Designing a minibinder against a DUF3168 protein

The target is a DUF3168 domain-containing protein from Nocardiaceae, and the sequence shown may be one domain of it.

Target sequence: MSKPHRLPPDPAAAIKAYLSAELPALVAAPAPTVGLVLPADWKLTSPPAVVVFDDSGPTLWPVMVKPTIRVTVWSNGRTRARAIAGAALGLLLSQRVAGVATITDPSQLLDARDSSTGGTLASFTVRAQSRTLPA

The site includes two helical stretches of the target, around Y18 to L26 and T79 to S94, along with loop residues V27 to A29, Q95 and L109. The binder has 71 residues in three helices, and every mutation below is the binder's.

Starting design: SEQEAKEAAAKRGIELMRRMLESPEKLTPQIAEALILLAKELKGEVKDPEIKRRLQEAIRGFEEVLRKLRQ

The two are predicted to dock like this:
């Protein structure tokens, strides 16, 4: 039997895949898109967009045992953005996410305005301990 | 139909909210407030009175969680 190989953990990709499958059916129409980047042509008439970021990069202190994952919702309204963000966080805290061992330490929701699109944002972070994936 | 899809979404939302209320130690005030907003949005989109009633029960559940967290 060959020695197990460890793939690099990618909790942002795992959380994005999970939310892509589960979140659209949980929230009111139009269903949000879920991705790792904001669609380039997103505008106020677009469906809401949910974007999953790995916030553990060099601009983030410190080296952490569990990566910090940010989920940000762009929407045409604050109430809508917060509702979608709440649903996403509820899923992450209540369900098993394939490829992620634990999800803990939810932040407060942060509200903001994106001046470049005119959209309203709701954002939160969690700490996500990844599983080692077999190669 | 569109109405059937809204009611299906609301039923899934109710189940999520029930699970969150079973583990209130994982909730922050911001999460509870967000789930109240989701429940209100779904309640406004459905016509079935039983689904509306369950969404209202979820709202009251999260309002009680908020009250306890603010003590």
């Amino acid at each position: 039997m060959s020695k197990p190989h460890r793939l690099p953990p990618d909790p942002a990709a795992a959380i994005k895949a999970y939310l892509s499958a589960e979140l659209p059916a949980l929230v009111a129409a139009p269903a949000p898109t879920v991705g790792l980047v904001l669609p380039a042509d997103w505008k106020l008439t677009s469906p809401p967009a949910v974007v999953v970021f790995d916030d553990s990069g060099p601009t983030l202190w410190p080296v952490m045992v569990k990566p910090t994952i940010r989920v940000t919702v762009w929407s045409n309204g604050r109430t809508r953005a917060r509702a979608i963000a709440g649903a996403a966080l509820g899923l992450l805290l209540s369900q098993r996410v394939a490829g992620v061992a634990t999800i803990t330490d939810p932040s407060q929701l942060l509200d903001a305005r994106d001046s470049s699109t005119g959209g309203t944002l709701a954002s939160f972070t969690v700490r996500a301990q990844s599983r080692t994936l077999p190669a | 139909s569109e109405q059937e899809a809204k009611e299906a979404a609301a039923k899934r939302g109710i189940e999520l909210m029930r699970r969150m209320l079973e583990s209130p130690e994982k909730l922050t005030p911001q999460i509870a407030e967000a789930l109240i907003l989701l429940a209100k949005e779904l309640k406004g989109e459905v016509k079935d009175p039983e689904i509306k009633r369950r969404l209202q029960e979820a709202i009251r559940g999260f309002e009680e969680v908020l009250r306890k967290l603010r003590q």

All structures and binding outcomes here are computed predictions, not measurements.

1. The first candidate combines G13F, E41I and E45D. G13 grazes target L26, E41 forms a salt bridge with target R80, and both glutamates rest on target A28. Predicted affinity is lower, and no reliable binding pose emerges. Losing the salt bridge or crowding position 13 could be responsible, but the three mutations cannot be separated.

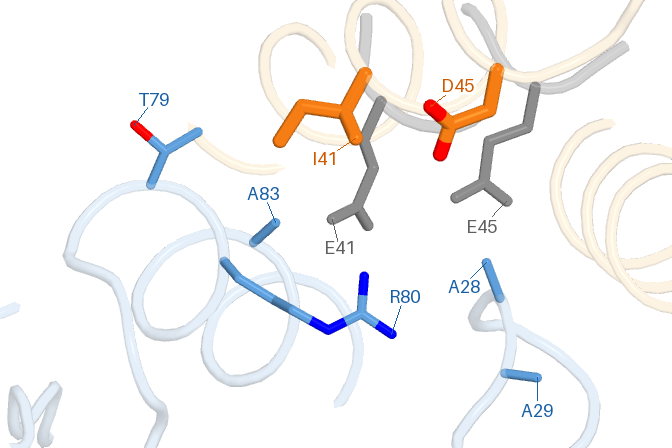
E41I and E45D near target A28 and R80, with old side chains in gray, new ones in orange and target residues in blue. Here and below, any dashes link polar atoms that lie close in one sampled model; the description keeps to bonds found in a majority of the models.

2. A9V enlarges a residue that only brushes target A25, L26 and V27, while E41D shortens the partner of target R80. Predicted affinity is essentially unchanged, so the starting design stays. V9 packs against all three residues, D41 keeps the salt bridge but leaves target A28, and binder R12 pairs with target E22. Gains and losses may cancel.

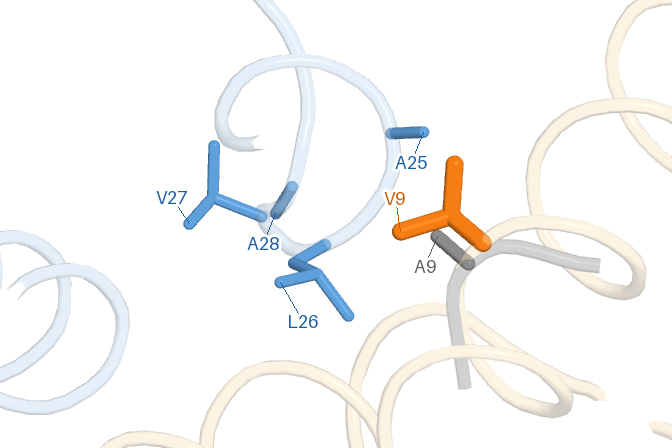
A9V beside target A25, L26 and V27.

3. E33Q and L37V alter two neighbors of target R82: E33 pairs with its charge, and L37 lies against it. The pair is expected to hurt, and the binder's placement becomes uncertain. Glutamine lacks the charge and valine has less reach, so either could loosen the hold on this arginine.

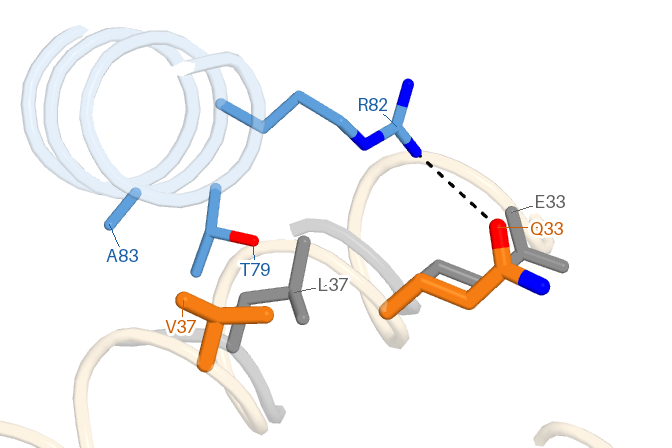
L37V and E33Q near target T79, R82 and A83.

4. Next come L16N, R19E and L35K. L16 sits against target L26, G90 and L91, R19 hydrogen-bonds to target Q95, and L35 skims target G86 and A87. The combination is predicted to be harmful and yields no dependable pose. One plausible cost is placing polar groups against a nonpolar surface, where they shed water without finding partners.

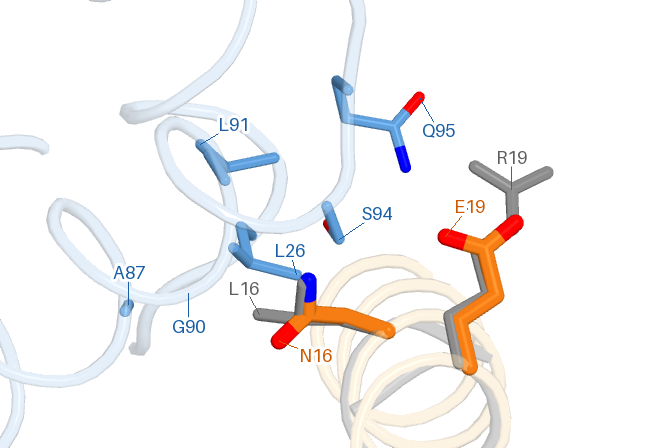
L16N and R19E, overlaid on the earlier design's pose, near target L26, G90, L91 and Q95.

5. L35K is now paired with L37F, replacing the leucines near target G86 and A87 and against target R82. Predicted affinity is lower, with no convincing docked arrangement. A lysine may be poorly accommodated here, though the bulkier ring at 37 could equally be at fault.

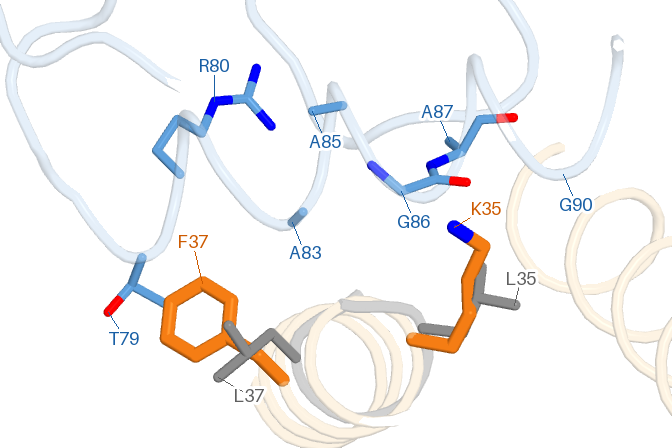
L37F and L35K, laid onto the earlier pose, near target T79, A83, G86 and A87.

6. This candidate carries K26L, L37D and E45K. Binder K26 hydrogen-bonds to the backbone of target L93, L37 contacts target R82, and E45 contacts target A28. The set is expected to hurt, and the model cannot place the binder with confidence. Leucine's side chain cannot donate that hydrogen bond, one of several possible costs.

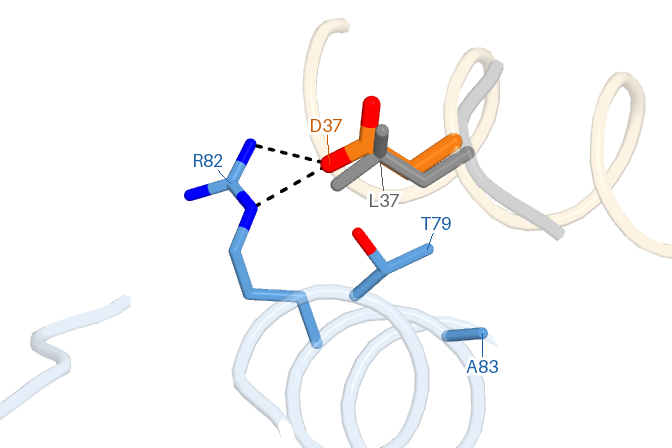
L37D near target T79, R82 and A83.

7. A9K lengthens the alanine beside target A25 to V27, and R19Q removes the charge from the partner of target Q95. Predicted affinity is higher, making this the best design so far. K9 packs on target A25 and hydrogen-bonds to the backbone of target V27, Q19 keeps the bond to Q95, and binder L37 meets target T79. The new backbone bond is a plausible source of the gain, although neither mutation is tried alone.

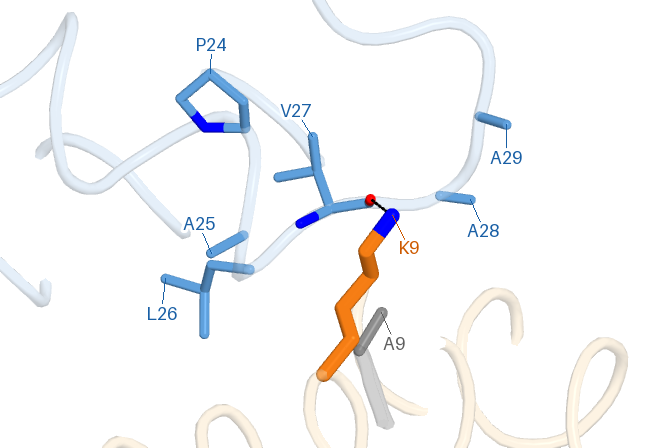
A9K beside target P24 to A29.

8. P29E and Q30E add two acids to the binder's second helix. P29 has no lasting target contact, while Q30 lies against target Q108 and L109. Together they are predicted to be harmful relative to candidate 7. E30 retains both neighbors and E29 gains none, so the contacts do not explain the decline.

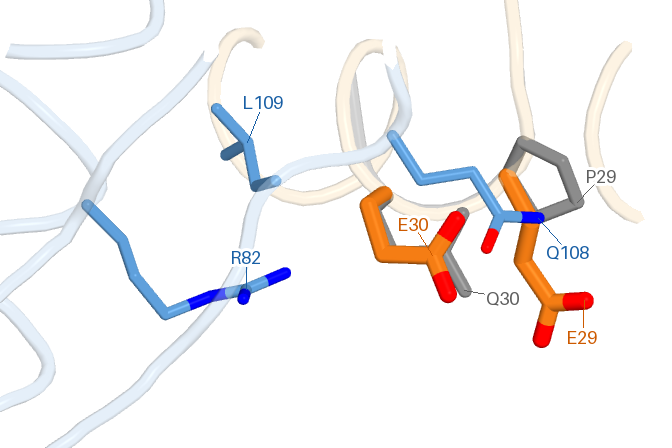
Q30E and P29E near target R82, Q108 and L109.

9. Q30E, at the same contact with target Q108 and L109, now comes with K68R, at a third-helix position lacking steady target contact. This pairing is expected to help, and both mutations are kept. Their contacts are unchanged, while binder R12 gains a salt bridge to target E22. Any effect may be indirect, but the contrast with candidate 8 shows that Q30E is not harmful in every predicted setting.

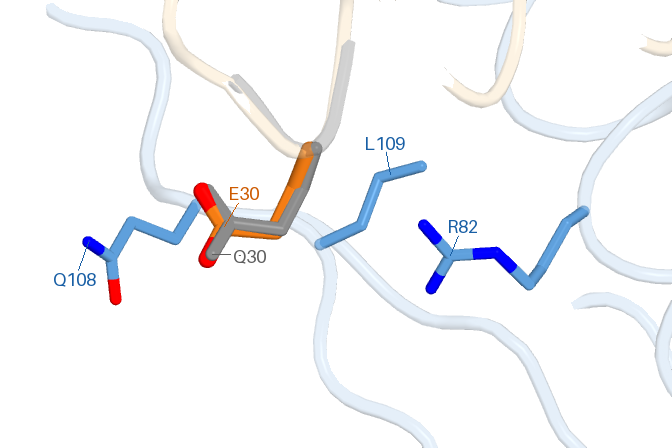
Q30E near target R82, Q108 and L109.

10. K9P, K26M and E45W replace three residues that hydrogen-bond to the target's backbone: K9 at P24 and V27, K26 at L93, and E45 at A29. Predicted affinity is far lower, and no trustworthy pose remains. The new side chains probably cannot reproduce those bonds, and proline may also distort the first helix.

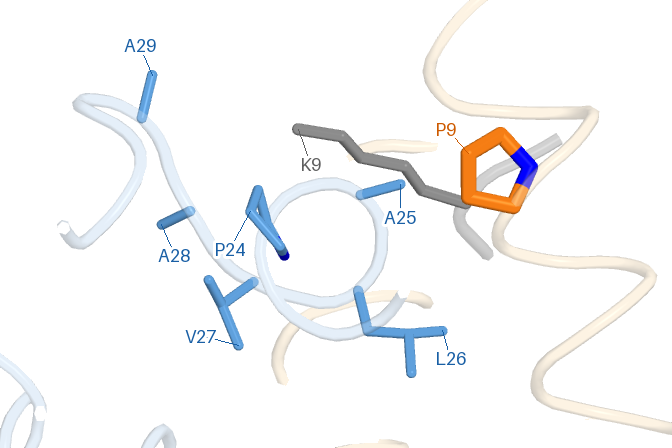
K9P beside target P24 to A29.

11. Q19R restores arginine opposite target Q95, A32V enlarges a residue with no steady target contact, and L35M replaces a leucine resting on target G86. The trio is expected to hurt considerably, leaving the pose unresolved. Since the starting design docks with R19, suspicion leans toward positions 32 and 35, where altered shapes might disturb helix packing.

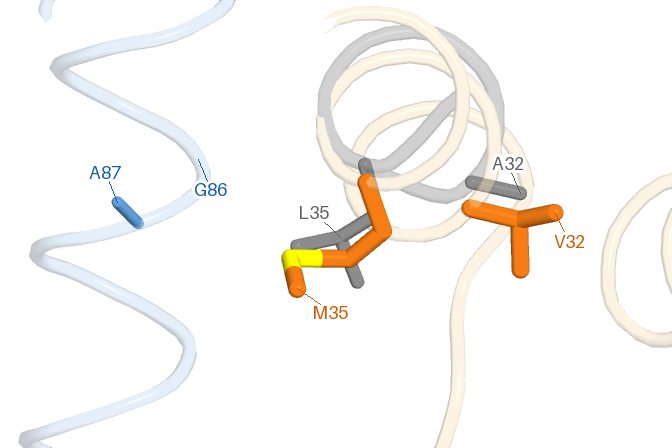
L35M and A32V near target G86 and A87.

12. Q19N shortens the partner of target Q95. With it come A34L, where alanine scarcely reaches target R82, A83, G86 and L109, and L38F, where leucine contacts target V27 and A87. Predicted affinity is much higher, and all three are carried forward. L34 packs on target R82, G86 and L109, F38 extends to target L26 and A83, and N19 loses the hydrogen bond. Fuller nonpolar packing along the target helix likely outweighs that loss.

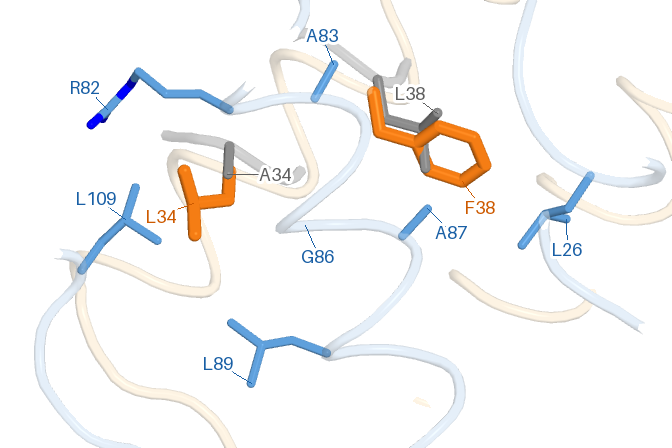
L38F and A34L against target L26, R82, A83, G86, A87 and L109.

13. L16I comes alone, at a leucine now touching target G90 and L91. It is predicted to be helpful and joins the best design so far. I16 keeps both contacts and adds target L26. Elsewhere, binder E33 pairs with target R82, while binder R12 and E30 lose backbone hydrogen bonds. The gain belongs to this mutation, perhaps because isoleucine's branching fits the nonpolar patch better.

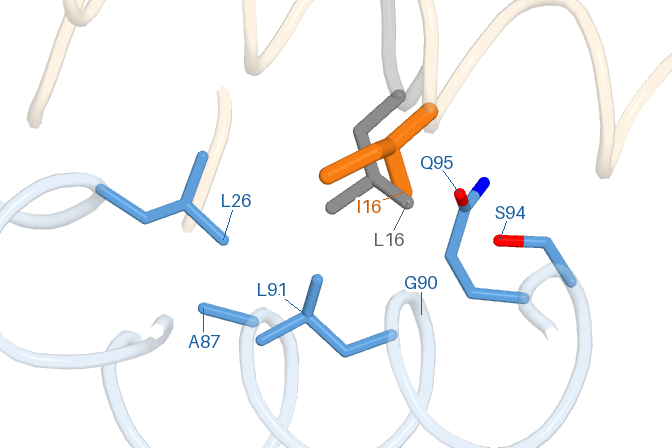
L16I among target L26, G90 and L91.

14. M20F puts a ring in place of the methionine on target G90 and L93, and L34A trims the leucine on target R82, G86 and L109. Predicted affinity is sharply lower. F20 keeps the same neighbors, whereas A34 hardly reaches the target. Read with candidate 12, this suggests that filling the space at 34 matters, though F20 may share the blame.

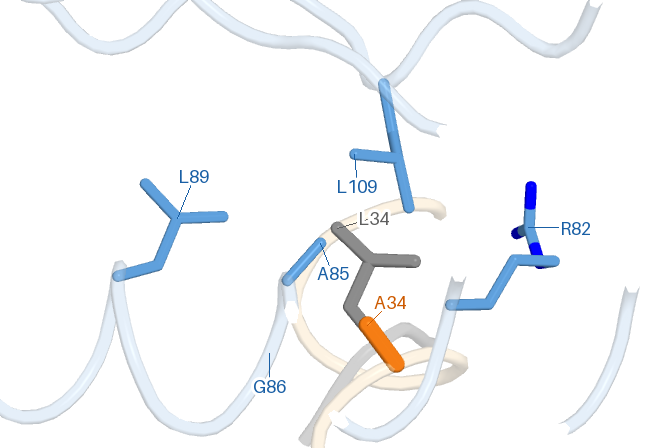
L34A near target R82, G86 and L109.

15. N19R, P29E and F38L are applied to candidate 13. N19 only skirts target S94 and Q95, P29 has no steady contact, and F38 covers target L26, A83, G86 and A87. The combination is expected to help and is kept. The binder shifts: R19 forms a salt bridge with target E22 and hydrogen-bonds to target Q95, L38 retains only target A83, and E29 stays free. Binder M17 now reaches target L26. The polar network at 19 may compensate for reduced packing at 38, but the shift blurs the credit.

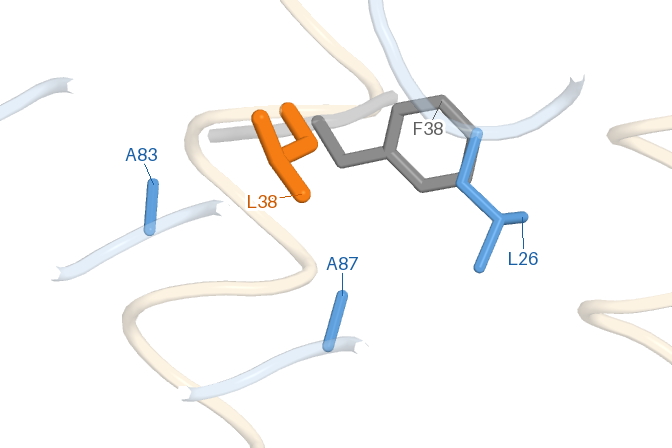
F38L near target L26, A83 and A87, with the old binder laid onto the new pose.

16. L27Q changes a loop residue lightly touching target G90 and S94, L34Y replaces the leucine on target R82 and A83, and E41A removes the acid paired with target R80. The set is predicted to be very harmful, with no credible pose. Tyrosine may overfill position 34, and the lost salt bridge echoes candidate 1, but neither effect is isolated.

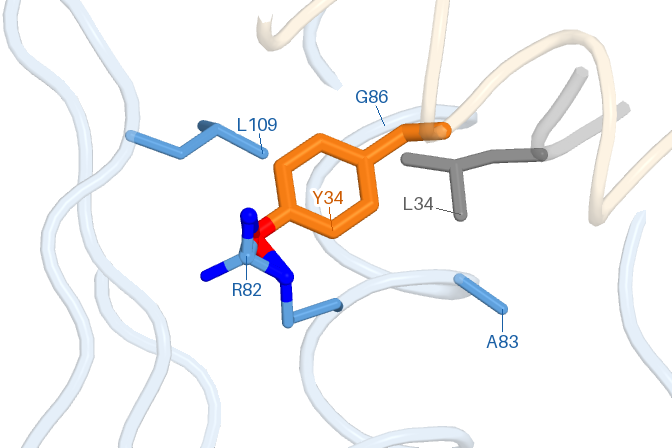
L34Y near target R82, A83, G86 and L109.

Candidate 15 is the best overall, with a confidently modelled interface and much higher predicted affinity than the start. It carries A9K, L16I, P29E, Q30E, A34L and K68R, while positions 19 and 38 have returned to their original residues.

Final design: SEQEAKEAKAKRGIEIMRRMLESPEKLTEEIAELLILLAKELKGEVKDPEIKRRLQEAIRGFEEVLRRLRQ

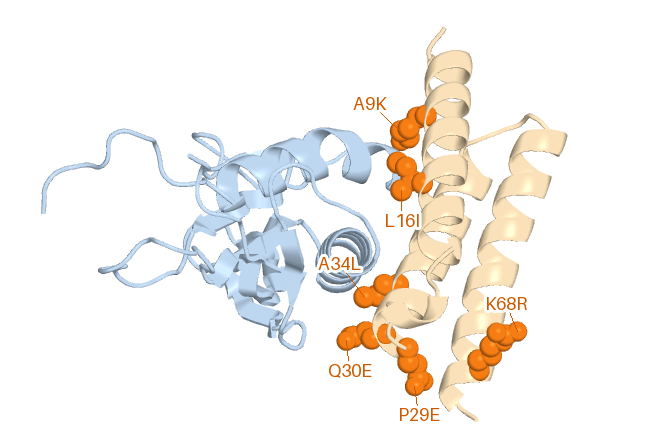
The final complex, with the target in pale blue, the binder in pale orange and side chains that differ from the start as orange spheres.

The predictions favor a nonpolar center with polar anchors around it. Binder I16, M17, M20 and L42 cover target L26, G90 and L91, while binder I31, L34, L35 and L38 follow the target helix from R82 to G90. Isoleucine over leucine at 16 is the one preference shown in isolation. Position 34 appears to suit leucine, and 38 accommodates leucine or phenylalanine.

Around this center, the modelled interface favors acids at binder 30 and 41, facing target R82 and R80, and, in the final pose, arginine at 19 between target E22 and Q95. Binder K9 and E45 hydrogen-bond to the backbone of the target's V27 to A29 loop, and binder K26 rests on target L93 and S94.

The predictions argue against polar residues at 16 or 35, alanine or tyrosine at 34, proline at 9, losing the acid at 41, and replacing K26, L37 or E45. Each of these warnings comes from combined mutations, so it is weaker evidence than a single substitution would give.